The target is the late competence development protein ComFB from Selenomonas.

Target sequence: MPIKNTMEEFVQQNIDAVLRMYPDCCSCEKCKEDIMALALNHLPPKYVSTHKGDLFARIATMDPVDKAFIIQEIAKAIQIVHKMPRH

Starting nanobody, numbered sequentially rather than by an antibody scheme: QVQLVESGGGLVQPGGSLRLSCAASGFDFEFYLMNWVRQPPGKGLEWVSGILGNGGIIVYADSVEGRFTIIRDNDKKMVYLQMTSLKTEDTAVYYCAKDPKFLGGSGELYADHEGQGTQVTVSS

All structures and outcomes here come from computational predictions assessed at the interface, not from measurements.

The first candidate puts valine in place of the binder's Gly53, glycine in place of Asp99 and aspartate in place of Pro100, and it comes out behind in the prediction. In the parent sequence, meaning the best design so far, Asp99 forms a salt bridge with target Lys76 and a hydrogen bond with target Gln72, while Pro100 makes a backbone hydrogen bond to the same glutamine. The candidate has no reliable modelled placement. Removing the carboxylate from position 99 is a plausible cause, though any of the mutations could contribute.

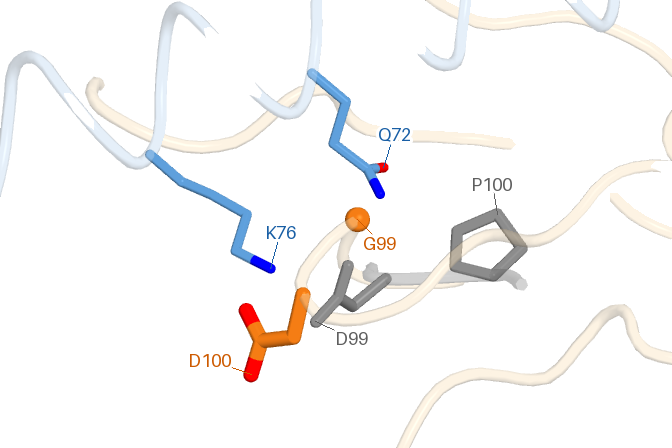
Glycine in place of Asp99 and aspartate in place of Pro100, with old side chains in gray, new in orange, and target Gln72 and Lys76 in blue. The close-ups each come from a single predicted structure, whose polar contacts are dashed; the text counts only contacts that most of the models share.

Alanine in place of Ile57, as a single mutation, is strongly disfavored by the calculation. The isoleucine rests against a hydrophobic patch formed by target Ala17, Val18, Met21 and Ile71. With alanine, no convincing complex is predicted, probably because a lone methyl group cannot cover that surface.

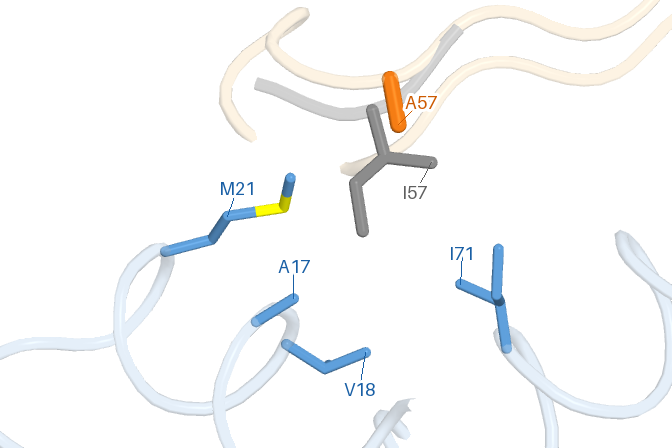
Alanine in place of Ile57, beside target Ala17, Val18, Met21 and Ile71.

With arginine in place of Glu30 and phenylalanine in place of Leu33, the candidate comes out ahead. Arg30 keeps a backbone hydrogen bond to target Tyr22, and its positive charge allows a salt bridge with target Asp24. Phe33 retains leucine's contacts with target Ala68 and Gln72 and also reaches Ile71. Nearby, binder Phe31 gains a backbone hydrogen bond to target Tyr22, while binder Asp28 loses its bond to target Gln79. Better charge matching and fuller packing may both help. Both mutations enter the parent sequence.

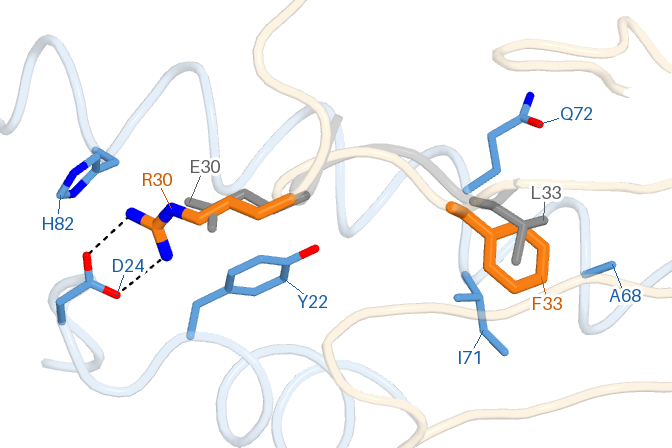
Phenylalanine in place of Leu33 and arginine in place of Glu30, with target Tyr22, Asp24, Ala68, Ile71 and Gln72.

Next come tyrosine in place of Phe31, alanine in place of Gly53 and leucine in place of Phe102, a combination the calculation disfavors. Position 31 loses its backbone hydrogen bond to target Tyr22 and its contact with His82. Ala53 now meets target Met21, but binder Leu52 loses that same contact, and binder Lys101 sits near the like charge of target Lys76. These costs may outweigh the new packing, even though Leu102 stays against target Phe69.

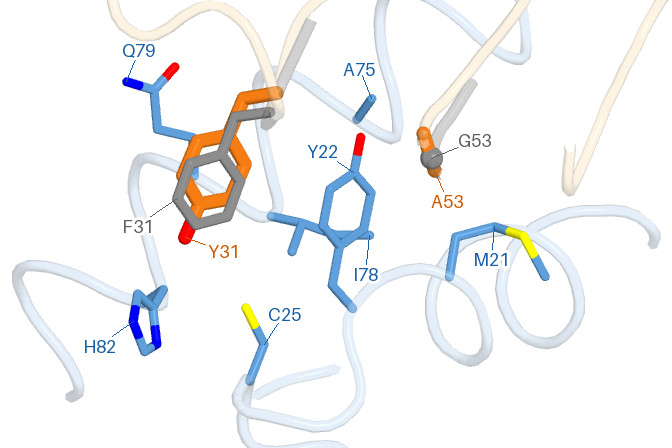
Tyrosine in place of Phe31 and alanine in place of Gly53, near target Met21, Tyr22, Cys25, Gln79 and His82.

A candidate with tryptophan in place of Arg30, glutamine in place of Phe31 and glutamine in place of Asp99 falls far behind, and its position on the target is uncertain. It gives up the charges that pair with target Asp24 and Lys76, along with the ring that lies against target Tyr22 and Cys25. Glutamine can form hydrogen bonds but, being neutral, cannot supply a salt bridge.

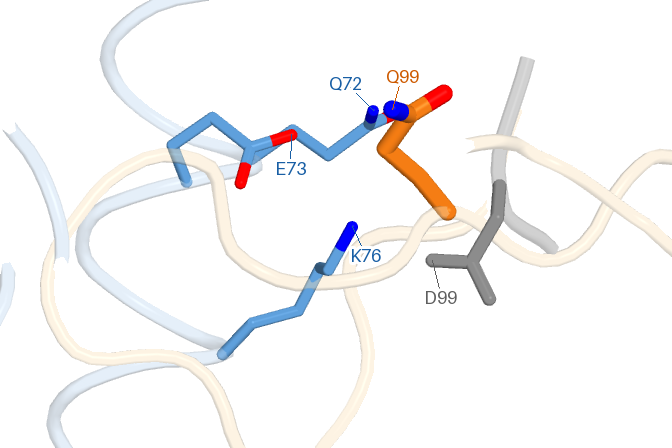
Glutamine in place of Asp99, laid onto the parent's pose, with target Gln72, Glu73 and Lys76.

Tyrosine in place of Asp28, leucine in place of Phe33 and tyrosine in place of Leu52 are together heavily disfavored. In the parent sequence, Asp28 only grazes the target, whereas Leu52 nestles among target Val18, Met21, Tyr22 and Ala75. A larger ring with a hydroxyl may fit poorly there, and leucine at 33 may give up the reach to target Ile71. No dependable structure emerges to distinguish these explanations.

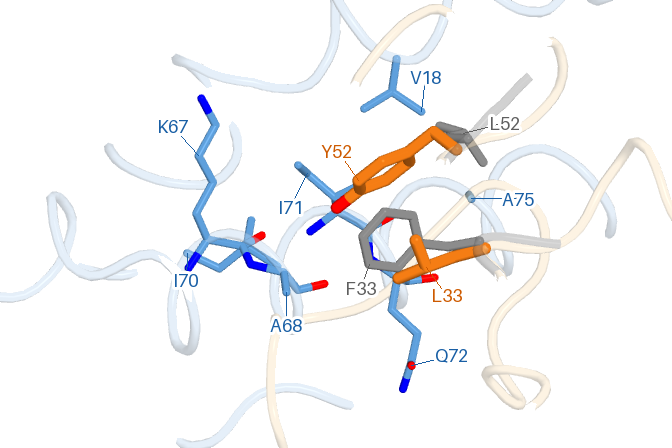
Tyrosine in place of Leu52 and leucine in place of Phe33, overlaid on the parent's pose near target Val18, Ala68, Ile71, Gln72 and Ala75.

Lysine in place of Arg30, threonine in place of Tyr32 and arginine in place of Phe102 leave the candidate about level with the parent sequence. Lys30 lacks the salt bridge to target Asp24, and Thr32 loses tyrosine's hydrogen bond and packing with target Gln79. In exchange, Arg102 pairs with target Asp66 while still touching Phe69. The gains and losses appear to cancel, and the parent sequence stays as it is.

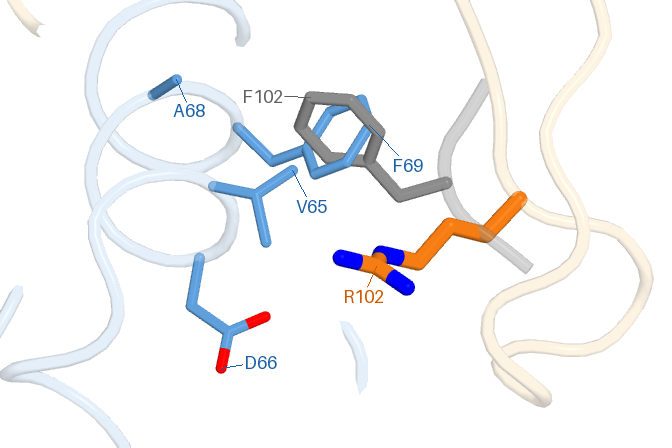
Arginine in place of Phe102, with target Val65, Asp66, Ala68 and Phe69.

The following candidate carries phenylalanine in place of Asn54, valine in place of Phe102 and valine in place of Ser106. It comes out behind. Phe54 gains packing against target Met21, but neither valine makes a lasting contact. Valine is probably too short to stand in for the ring that lies on target Ala68 and Phe69, although its effect is not isolated here.

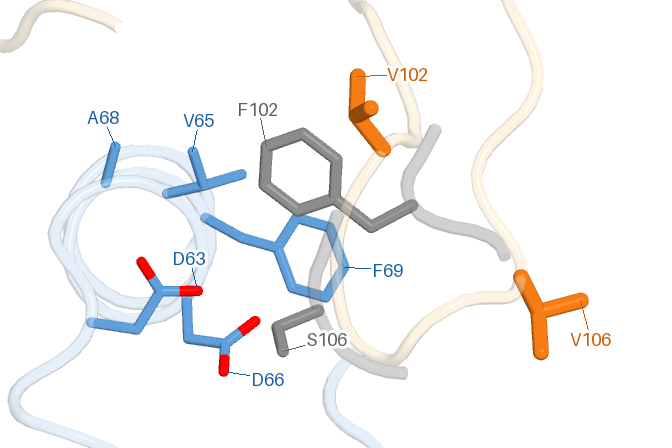
Valine in place of both Phe102 and Ser106, near target Val65, Asp66, Ala68 and Phe69.

Asparagine in place of Phe31, on its own, is favored by the calculation. The phenylalanine touches target Tyr22, Cys25, Gln79 and His82. Asparagine keeps the packing and backbone hydrogen bond with Tyr22 and adds a backbone hydrogen bond with Gln79, which suggests that a small polar residue suits this spot. The gain comes even though binder Arg30 loses its bonds to target Tyr22 and Asp24, so that salt bridge appears dispensable. Asn31 is carried forward.

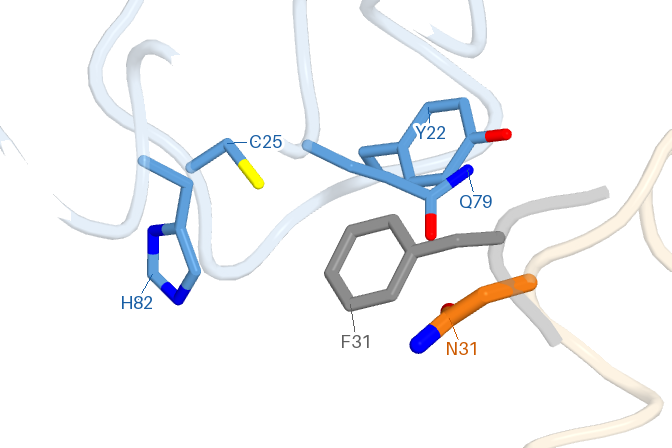
Asparagine in place of Phe31, among target Tyr22, Cys25, Gln79 and His82.

Combining asparagine in place of Phe33, leucine in place of Ile57 and glutamine in place of Pro100 puts the candidate far behind, with no trustworthy arrangement of the two proteins. A polar amide at 33 seems a poor match for target Ala68 and Ile71. Leucine branches differently from isoleucine, which could upset packing around target Val18, and removing proline can loosen a loop.

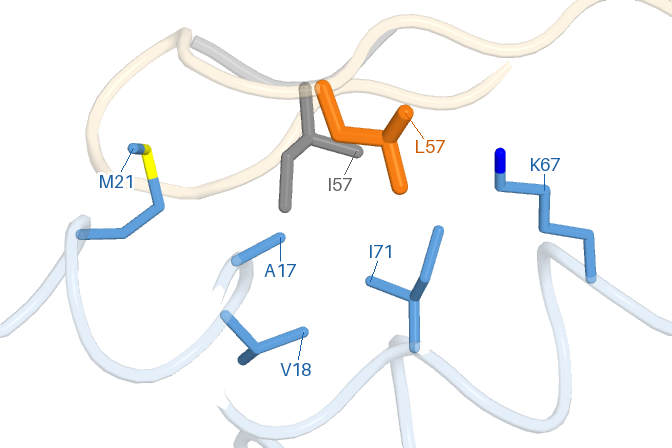
Leucine in place of Ile57, set on the parent's pose beside target Ala17, Val18, Met21 and Ile71.

Arginine in place of Phe102, now tested alone, comes out behind in the prediction. In this parent sequence, the ring contacts target Val65, Ala68, Phe69 and Gln72. Arginine forms its salt bridge with target Asp66 but keeps only the Val65 packing, and binder Lys101 ends up close to target Lys76. The new ion pair apparently does not repay the lost packing and the possible repulsion.

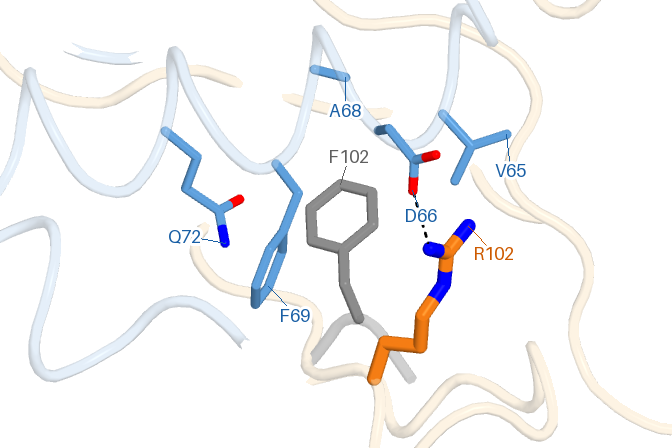
Arginine in place of Phe102, beside target Val65, Asp66, Ala68, Phe69 and Gln72.

Another candidate has tyrosine in place of Ile57, glutamate in place of Asp99 and valine in place of Phe102. The calculation disfavors it by a wide margin and finds no clear binding mode. Tyrosine may crowd the patch around target Val18, and valine offers target Phe69 less surface. Glutamate preserves the charge, but its extra length could misalign the bonds to target Gln72 and Lys76.

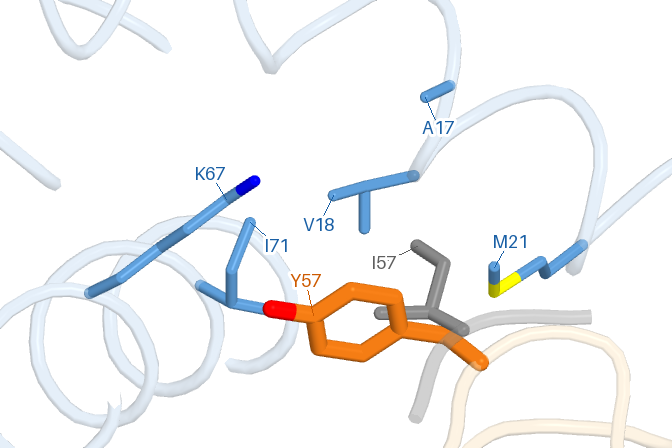
Tyrosine in place of Ile57, with target Ala17, Val18, Met21, Lys67 and Ile71.

With only alanine in place of Gly107, the candidate lands far behind. The glycine merely brushes target Val65, yet the candidate cannot be placed reliably on the target. The contacts do not explain this result.

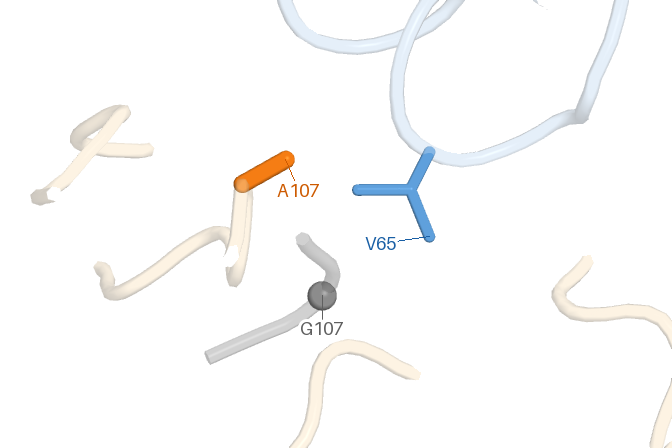
Alanine in place of Gly107, superimposed on the parent's pose near target Val65.

Leucine in place of Phe33, aspartate in place of Gly56 and leucine in place of Gly107 are disfavored as a set. Leu33 no longer reaches target Ile71. Asp56 touches target Met21, while binder Ile57 loses contact with target Ala17 and Met21, so poorer hydrophobic packing is a likely cause. Leu107 makes no stable contact, but a complex is still predicted, which argues against a simple rule that only glycine fits there.

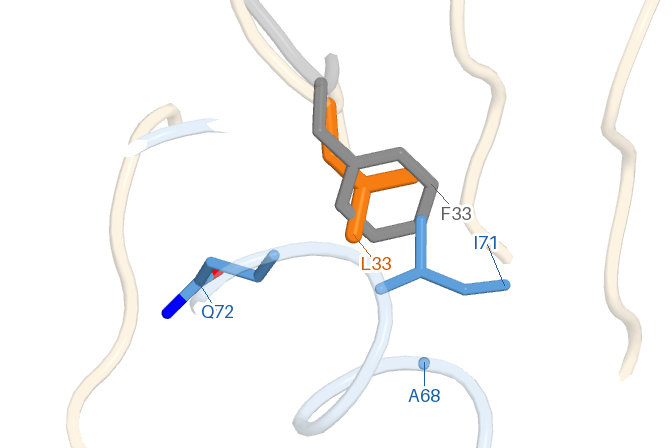
Leucine in place of Phe33, facing target Ala68, Ile71 and Gln72.

Valine in place of Phe33, leucine in place of Ile57 and glutamine in place of Gly104 come out far behind, without a well-defined complex. The mutations at 33 and 57 alter side chains that both rest on target Ile71, and may disturb their shared packing. Glutamine also adds bulk where glycine only skims target Pro44, Asp66 and Phe69.

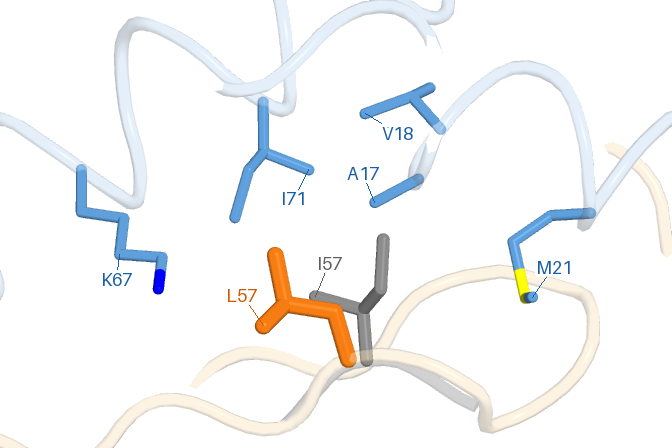
Leucine in place of Ile57, mapped onto the parent's pose with target Ala17, Val18, Met21 and Ile71.

Threonine in place of Tyr32, isoleucine in place of Pro100 and arginine in place of Phe102 give a candidate that comes out ahead. Ile100 keeps the backbone hydrogen bond to target Gln72 and adds packing against Phe69. Arg102 pairs with target Asp66 and touches Phe69, as does binder Leu109. Position 32 has little contact before or after. Since arginine alone is disfavored, its partners appear to matter. Ile100 may restore hydrophobic cover on target Phe69, but no candidate separates its effect from that of Thr32. All three mutations are kept.

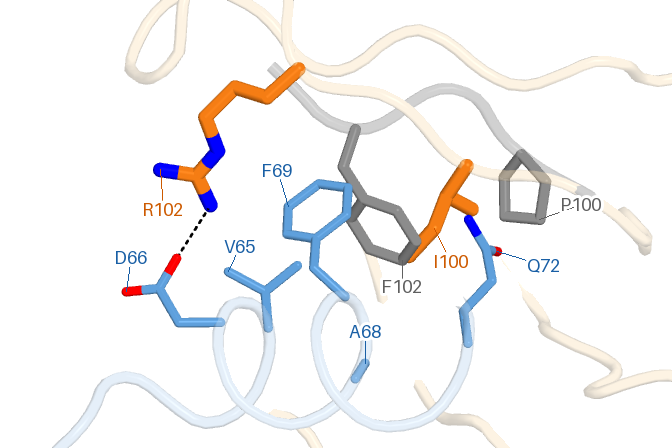
Arginine in place of Phe102 and isoleucine in place of Pro100, with target Val65, Asp66, Phe69 and Gln72.

This candidate is the best overall, far ahead of the starting nanobody in the prediction and with a confidently modelled interface. It differs from the start by carrying Arg30, Asn31, Thr32, Phe33, Ile100 and Arg102.

Final sequence: QVQLVESGGGLVQPGGSLRLSCAASGFDFRNTFMNWVRQPPGKGLEWVSGILGNGGIIVYADSVEGRFTIIRDNDKKMVYLQMTSLKTEDTAVYYCAKDIKRLGGSGELYADHEGQGTQVTVSS

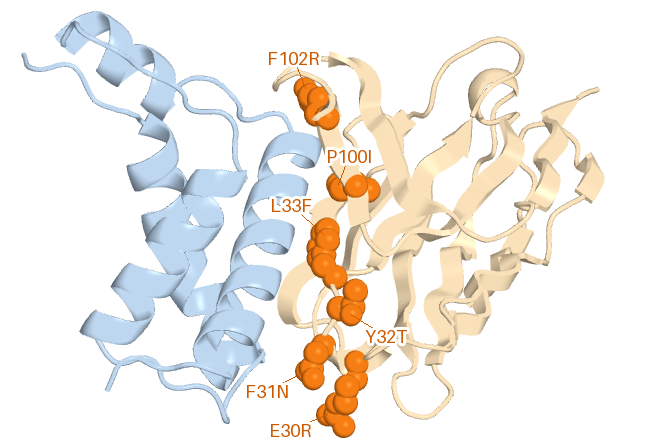
The whole final complex, with the target in pale blue, the binder in pale orange and side chains that differ from the start as orange spheres.

Against ComFB, the predictions favor closely fitted hydrophobic side chains on the target's helices. Binder Ile57 covers target Ala17, Val18, Met21 and Ile71, with Leu52 and the aromatic Phe33 also closing around that isoleucine. Binder Trp47 covers target Pro64, Val65 and Ala68, although no candidate tests it.

Around this core, the favored polar residues are a small amide at binder position 31, near target Tyr22 and Gln79, and an aspartate at 99 for target Gln72 and Lys76. Target Phe69 is best served by nonpolar contact, either from phenylalanine at 102 or from the combination in which binder Ile100 and Leu109 lie against it while Arg102 reaches target Asp66.

The predictions argue against alanine at 57 or 107, and against arginine at 102 as a lone change. Every candidate that otherwise replaces Ile57, replaces Asp99 or Leu52, or shrinks Phe33 also falls behind, though those warnings rest on mutations made in combination.